# An antibody Fv against an ArnR1-like winged helix domain

The target is an ArnR1-like winged helix-turn-helix domain-containing protein from the TACK group.

Target sequence: MNEESKIRRLLIALAGASGPVTVDYILLHSKLDNPQEFLEILEKRGLVKKIICSEWSPCMNPRYQLTSVEKVYEILAGNLSIKDLEKQSQV

Starting design: VH: EVKLVESEGGLVQPGSSMKFSCTASGFTFSFALMAWVRQVPGKGLEWVANIWPDDGDTDYLDSLKSRFIISRDNAKNILYLQMSSLKSEDTATYYCARLSYGEDGDYWGQGTTLTVSS VL: DIVMTQSQKFMSTSVGDRVSVTCKASQNVQSAVAWYQQKPGQSPKALIYSASFRVSGVPDRFTGSGSGTDFTLTINNVQSEDLAYFCQQYYTPPLTFGGGTKLEIK

In silico complex, binder last:
Amino acid sequence: MNEESKIRRLLIALAGASGPVTVDYILLHSKLDNPQEFLEILEKRGLVKKIICSEWSPCMNPRYQLTSVEKVYEILAGNLSIKDLEKQSQV
Amino acid sequence: EVKLVESEGGLVQPGSSMKFSCTASGFTFSFALMAWVRQVPGKGLEWVANIWPDDGDTDYLDSLKSRFIISRDNAKNILYLQMSSLKSEDTATYYCARLSYGEDGDYWGQGTTLTVSS
Amino acid sequence: DIVMTQSQKFMSTSVGDRVSVTCKASQNVQSAVAWYQQKPGQSPKALIYSASFRVSGVPDRFTGSGSGTDFTLTINNVQSEDLAYFCQQYYTPPLTFGGGTKLEIK
Repeated sequence: MNEESKIRRLLIALAGASGPVTVDYILLHSKLDNPQEFLEILEKRGLVKKIICSEWSPCMNPRYQLTSVEKVYEILAGNLSIKDLEKQSQV
Repeated sequence: EVKLVESEGGLVQPGSSMKFSCTASGFTFSFALMAWVRQVPGKGLEWVANIWPDDGDTDYLDSLKSRFIISRDNAKNILYLQMSSLKSEDTATYYCARLSYGEDGDYWGQGTTLTVSS
Repeated sequence: DIVMTQSQKFMSTSVGDRVSVTCKASQNVQSAVAWYQQKPGQSPKALIYSASFRVSGVPDRFTGSGSGTDFTLTINNVQSEDLAYFCQQYYTPPLTFGGGTKLEIK
């Protein structure tokens, strides 16, 4: 599976969730072996945010959530490129 | 409101074929990992198959792989399970499920009972 | 295949009690464990995912703990309708369930 297909699977897995998800969820729903590198890319592009557990209720794993489901729909439809977001974030 | 409604079950002879459908509503079906899980008398819950939304990739319990086919129609929001060469050990309640393992929880249909007996 | 073992098939308890249902995986499944409740004539309902996170709407009397191979569902203030509980690993296919633990309410 090439990198474009892996990112597409990751975006679909996140868009199918109604809230924050754990790495366990991402591994199952995307079938990716190592989603962390793609999560970092998407976080830098502003598509994903990492949610840290509170000091008073620690959790084993951080959770991840889309910042905008609409942007993901545009990317999946071919109307928005992840690279265009990268160019914007470099400003 | 999420709903998963399985087609009617039945009583069939060994060696027969049967196809279950599951109509989904209340969520974006085309983004969902869908599954069939069965509850076999005496053995409890047994995962049957998954189907992924993007490329329709599938995974099966190895013992069922040659006889069962999971499929989906994202335009109609329908999940299918085609079963062939049915055996008495396939007697179970079959559940259509949206696998989440997240805050929304899994959603399971009401179940549909297949009985395979002579 | 990863075997999920619930060594206690039946547990006697009373309304208001605290009970712990245990589950052991035959291999390390990290935190990829879910807990389900099933009432007679109903489909399973998810209570816990990722070992310790409650599904939205699940009462806080249900808590999950553990990682690796040993997992526990703790039920505080047991109700008269609490009947059967199953663990499941989703770390790797085939996705496998424990045999279940039935609470007998006295």

HC and LC denote the antibody's heavy and light chains, each numbered sequentially. All structures and binding outcomes here are computational estimates, and none has been measured.

In the starting design, HC F31 rests on target I12, A15, Y73 and L76. HC L33, W52 and Y101 gather around target L28 and H29, while LC Y90 lies against target D24 and L28. The acidic HC D54, D55 and D57 pair with target R8, R9 and K31, and LC Y49 and F53 meet target R63. Each trial modifies the current lead, initially this design, and is compared with it.

## Around target L28

Trial 1. What does HC Y101I do in CDR-H3?

Result: It ranks worse. Tyrosine packs on target L28, whereas isoleucine only grazes target A15 and V69. The pose shifts and the salt bridges to target R8 and R9 rearrange, so the cost may extend beyond the lost packing.

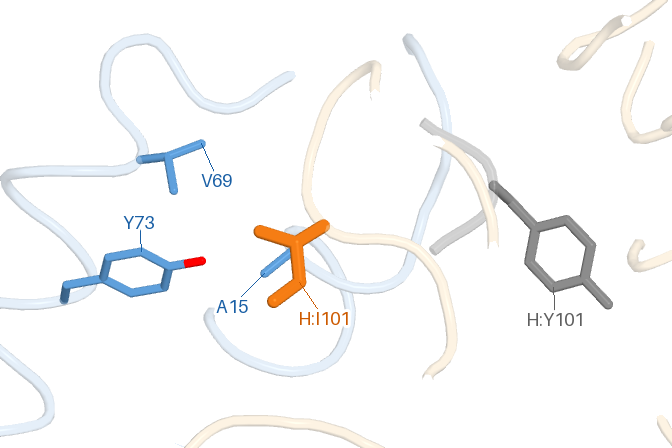
HC Y101I near target A15, V69 and Y73, with the old binder laid onto the new pose (old side chain gray, new orange, target blue). In every panel, a dashed line is a polar contact in that particular model; the discussion ignores those that don't recur across predictions.

Trial 2. How does HC L33Y fare in CDR-H1?

Result: The predicted effect is neutral. Tyrosine covers target L28 and H29 as leucine does, suggesting room for a ring but no net reward. The lead stays.

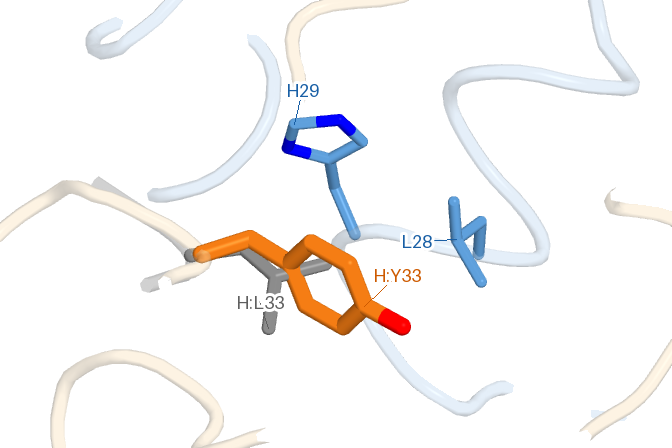
HC L33Y with target L28 and H29.

Trial 3. What follows from LC Y90G in CDR-L3?

Result: The predicted loss is large. Glycine removes the ring lying against target D24 and L28, and no reliable pose emerges. That ring may anchor the light chain, though added backbone flexibility could also matter.

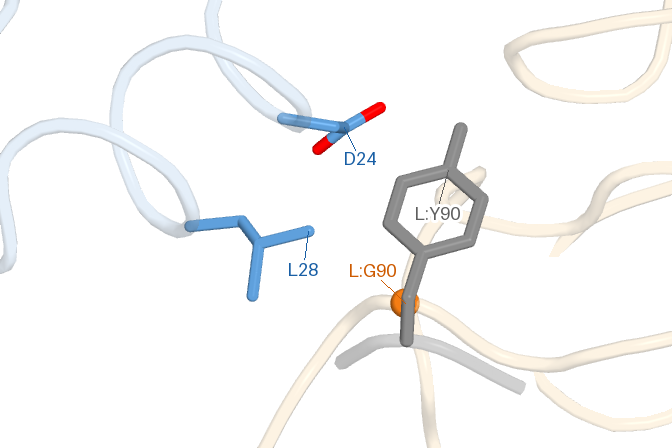
LC Y90G with target D24 and L28.

## CDR-H1, CDR-H2 and the surfaces they face

Trial 4. What happens with HC F31L/D54R?

Result: The pair ranks far worse. Leucine trades phenylalanine's broad hydrophobic patch for target G16. Arginine gives up the salt bridge to target R8 and brings positive charge near target R9. The pose moves, breaking hydrogen bonds to target H29. Either substitution could be responsible.

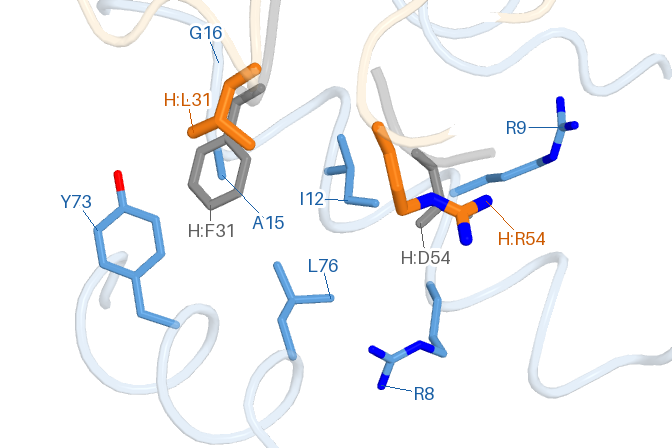
HC F31L/D54R with target R8, R9, I12, A15, G16, Y73 and L76.

Trial 5. How does HC L33S/D57W compare?

Result: It is predicted to impair binding severely, and no dependable pose is found. Serine offers little to replace leucine's packing on target L28 and H29, and tryptophan cannot form aspartate's salt bridges with target R9 and K31. Their shares of the loss are unknown.

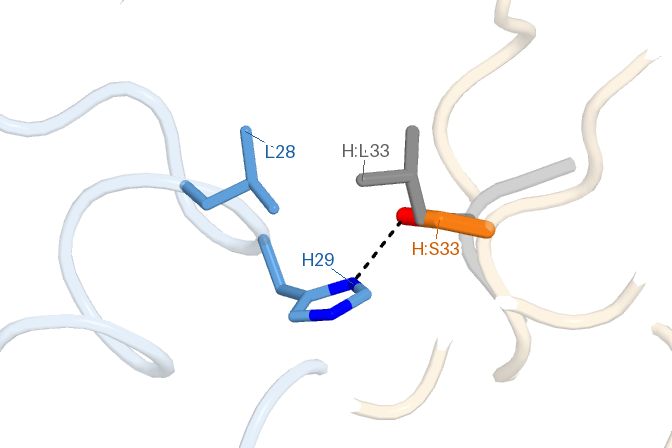
HC L33S with target L28 and H29.

Trial 6. What comes of HC W52Y together with LC Y49G?

Result: The ranking is essentially unchanged, and neither is kept. HC Y52 preserves tryptophan's packing on target H29 and K31 and its hydrogen bond to the target L28 backbone, but not that to H29. The framework glycine gives up tyrosine's hydrogen bond to target R63. Both may be harmless, or their effects may cancel.

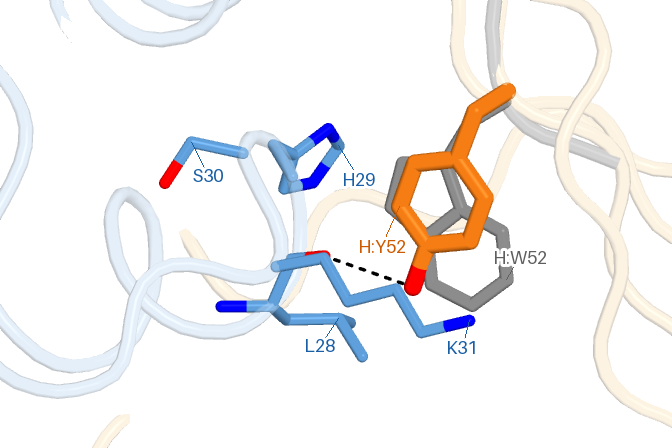
HC W52Y with target L28, H29, S30 and K31.

Trial 7. What about HC W52Y/D54E?

Result: This pair outperforms the current lead in silico and replaces it. Tyrosine still packs on target H29 and K31, here without the backbone hydrogen bonds. Glutamate retains the salt bridge to target R8 and the packing on R8 and I12, while LC L95 newly touches target L28. The longer acid may fit more comfortably, but neither substitution is tested alone.

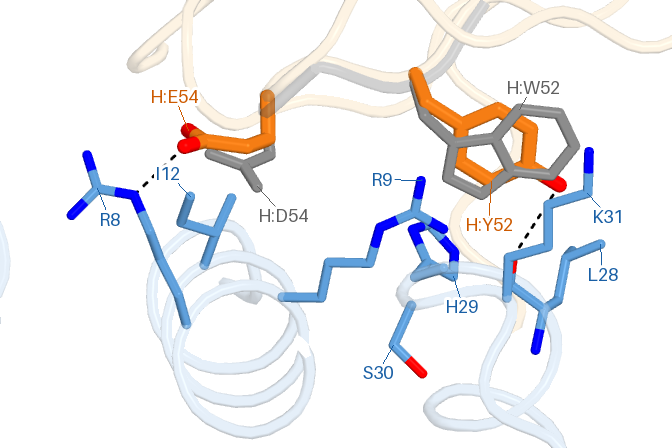
HC W52Y/D54E with target R8, R9, I12, L28, H29, S30 and K31.

Trial 8. What does HC L33F do?

Result: It ranks about level, leaving the lead in place. Phenylalanine takes over leucine's packing on target L28 and H29. As with tyrosine, extra bulk seems tolerated without benefit.

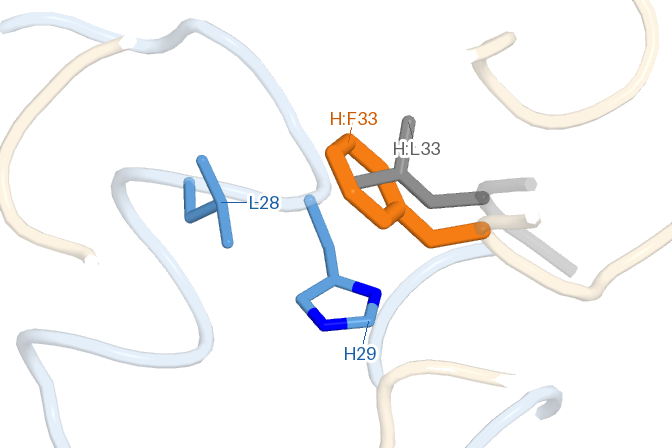
HC L33F with target L28 and H29.

## CDR-H3 and its surroundings

Trial 9. What is the effect of HC R98I?

Result: No real change is predicted, and it is not adopted. Arginine hydrogen-bonds to the target G16 backbone, while isoleucine makes no lasting contact. That bond appears dispensable, or is offset by new packing of HC Y52 and D57 on target R9.

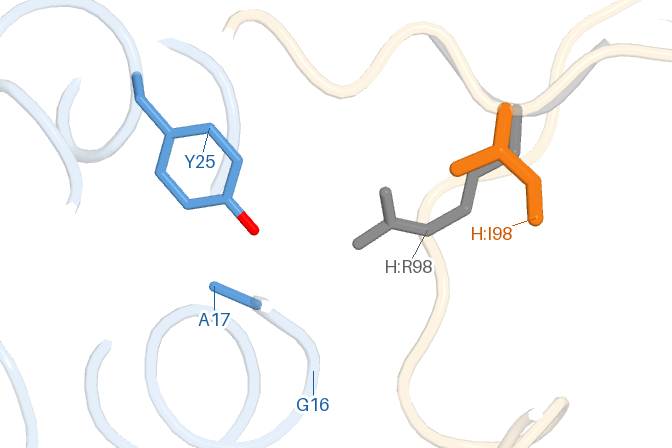
HC R98I with target G16, A17 and Y25.

Trial 10. How does HC L33Y/Y101E perform?

Result: It roughly ties the current lead, which stays. HC Y33 again covers target L28 and H29. Glutamate gives up tyrosine's contact with target L28 but hydrogen-bonds to target T22 and packs on T22 and Y25. These contacts may supply compensation that isoleucine lacked at HC 101.

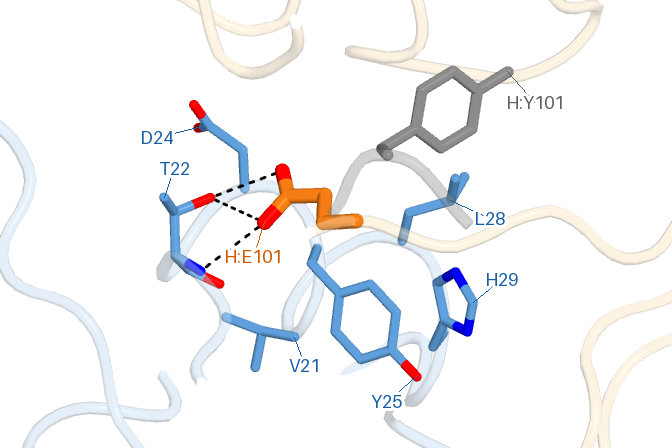
HC Y101E with target V21, T22, D24, Y25, L28 and H29.

## The light-chain side

Trial 11. What does LC F53S bring to CDR-L2?

Result: A predicted gain, making this the current lead. Phenylalanine packs against target R63, whereas serine hydrogen-bonds to it. A small polar group may suit this charged residue better, even though HC E103 loses its salt bridge to target R63 and LC S50 its hydrogen bond to target D24.

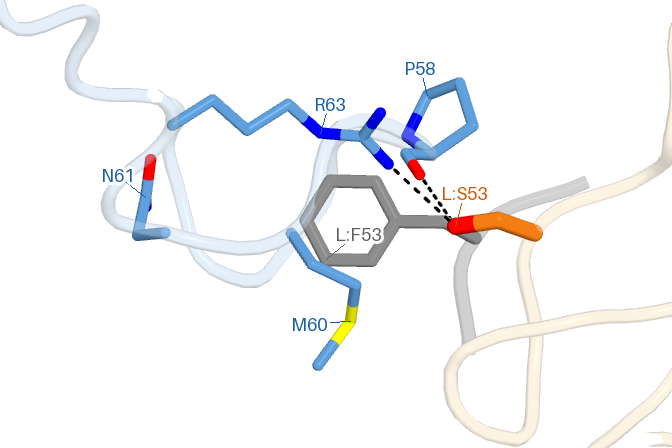
LC F53S with target P58, M60, N61 and R63.

Trial 12. How does LC Y90E fare?

Result: It underperforms in silico. Glutamate only brushes target L28 and loses the packing on target D24. An acid probably makes a poor substitute for a ring between a leucine and another acid.

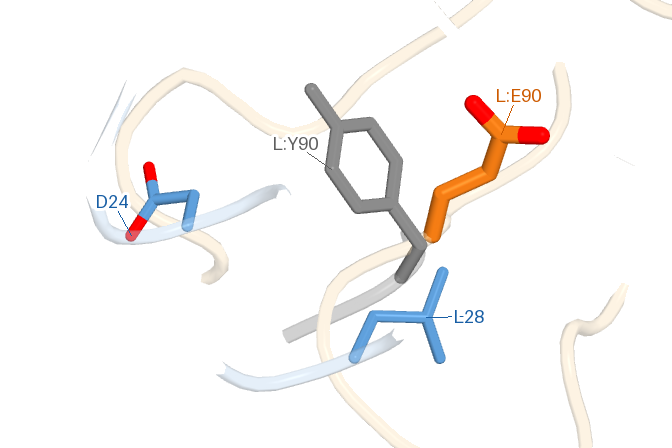
LC Y90E with target D24 and L28.

Trial 13. What happens with LC S50I?

Result: The predicted effect is strongly negative. Serine lightly touches target T22 and M60, while isoleucine presses on target D24 and N61, and LC Y90 loses contact with target L28. Despite new heavy-chain contacts, a branched hydrophobe may crowd this polar spot and disturb the neighboring tyrosine.

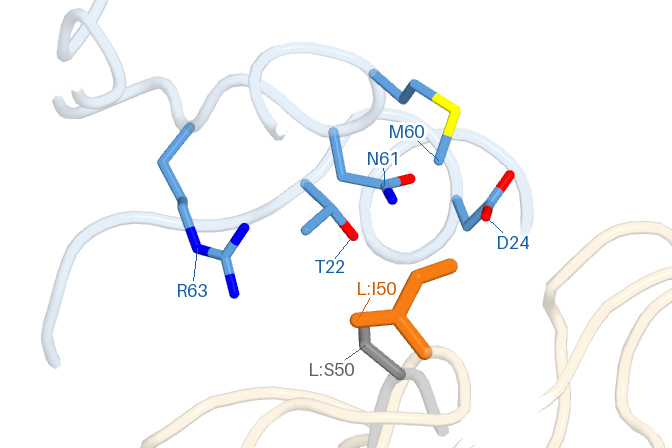
LC S50I with target T22, D24, M60, N61 and R63.

## The helical face and the CDR3 loops

Trial 14. What does HC F31Y change?

Result: The ranking holds steady, so phenylalanine stays. Either ring packs on target I12, A15, Y73 and L76, and the hydroxyl adds no evident benefit.

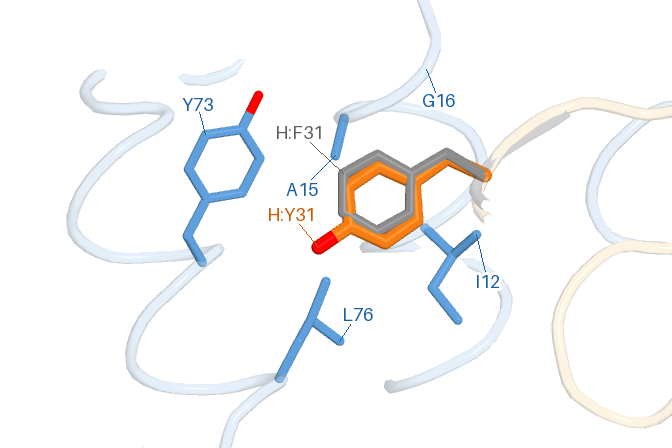
HC F31Y with target I12, A15, G16, Y73 and L76.

Trial 15. How does LC Y90R compare?

Result: It ranks far worse. Arginine might be expected to pair with target D24, but it forms no salt bridge and scarcely reaches target L28. With glycine and glutamate also falling short, tyrosine's broad ring seems more valuable here than charge.

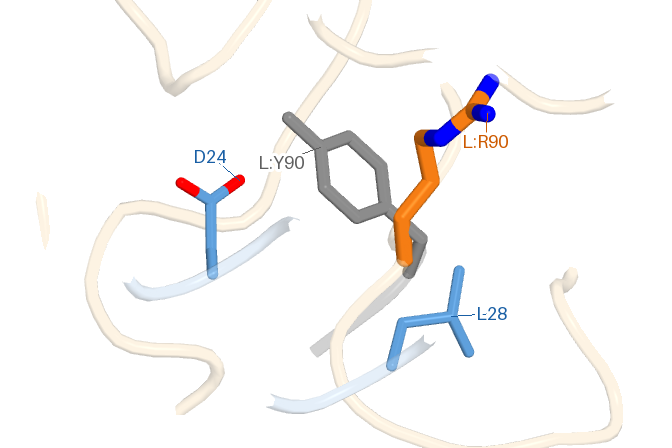
LC Y90R with target D24 and L28.

Trial 16. What follows from HC D106S in CDR-H3?

Result: It is predicted to improve binding and becomes the current lead. Neither side chain touches the target consistently, so direct contacts do not explain the gain. Elsewhere, LC S50 and Y90 gain hydrogen bonds to target D24, and HC Y101 replaces S100 in bonding to target H29 through its backbone. The loop may settle differently.

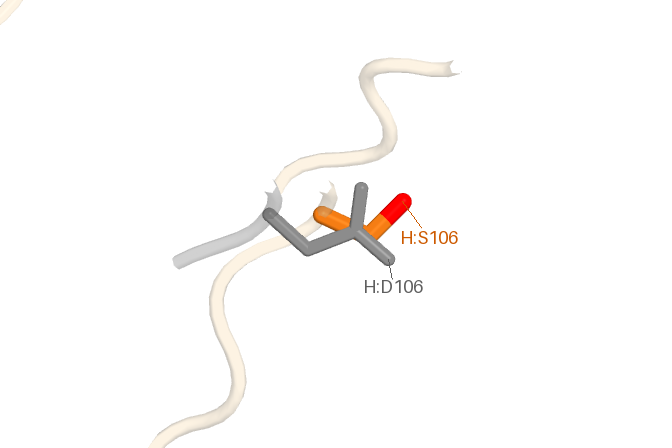
HC D106S, with no target residue close enough to draw.

Trial 17. What comes of HC S100E together with LC Y90K?

Result: A large predicted loss. Glutamate turns serine's slight contacts into packing on target Y25 and a backbone hydrogen bond to target H29, while HC Y101 loses its hold on target L28 and H29. Lysine still packs on target L28 but loses tyrosine's contacts with target D24. Earlier trials make lysine a suspect, although this one cannot separate the substitutions.

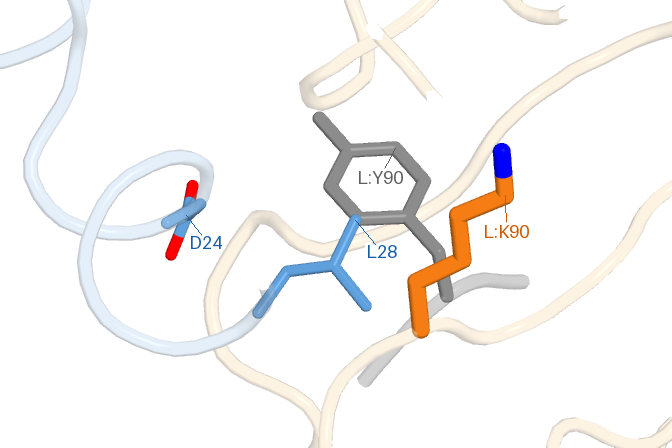
LC Y90K with target D24 and L28.

## What this target wants

The best design carries HC W52Y/D54E/D106S and LC F53S. It ranks far better than the start, and its interface is predicted with confidence.

Final design: VH: EVKLVESEGGLVQPGSSMKFSCTASGFTFSFALMAWVRQVPGKGLEWVANIYPEDGDTDYLDSLKSRFIISRDNAKNILYLQMSSLKSEDTATYYCARLSYGEDGSYWGQGTTLTVSS VL: DIVMTQSQKFMSTSVGDRVSVTCKASQNVQSAVAWYQQKPGQSPKALIYSASSRVSGVPDRFTGSGSGTDFTLTINNVQSEDLAYFCQQYYTPPLTFGGGTKLEIK

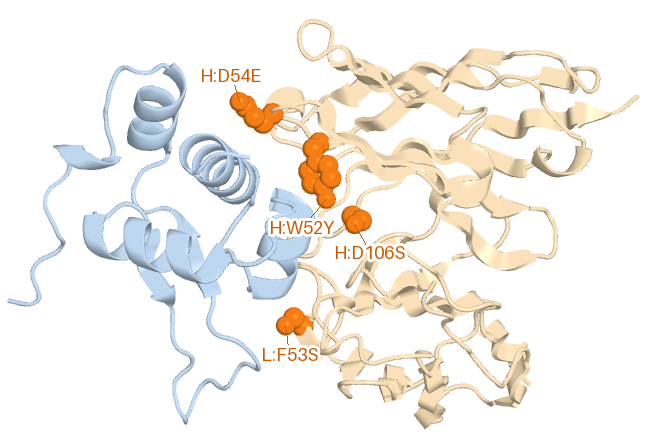
The final complex, with the target pale blue, the binder pale orange and side chains that differ from the start as orange spheres.

The predictions favor a packed center with polar edges. Around target L28 and H29, they support tyrosine at LC 90, leucine or an aromatic at HC 33, and an aromatic at HC 52. HC 101 contributes tyrosine packing, although glutamate is tolerated alongside HC L33Y. At HC 31, phenylalanine or tyrosine covers the patch around target I12.

At the edges, the favored design keeps acids at HC 54, 55, 57 and 59 facing target R8, R9 and K31. Serine is preferred at LC 50 beside target D24, at LC 53 beside target R63, and at HC 106 away from direct contact.

The predictions argue against glycine or charged residues at LC 90, and against isoleucine at LC 50 or HC 101. They also disfavor shrinking HC 31 or 33 while removing a CDR-H2 acid, although those changes are only tested in pairs.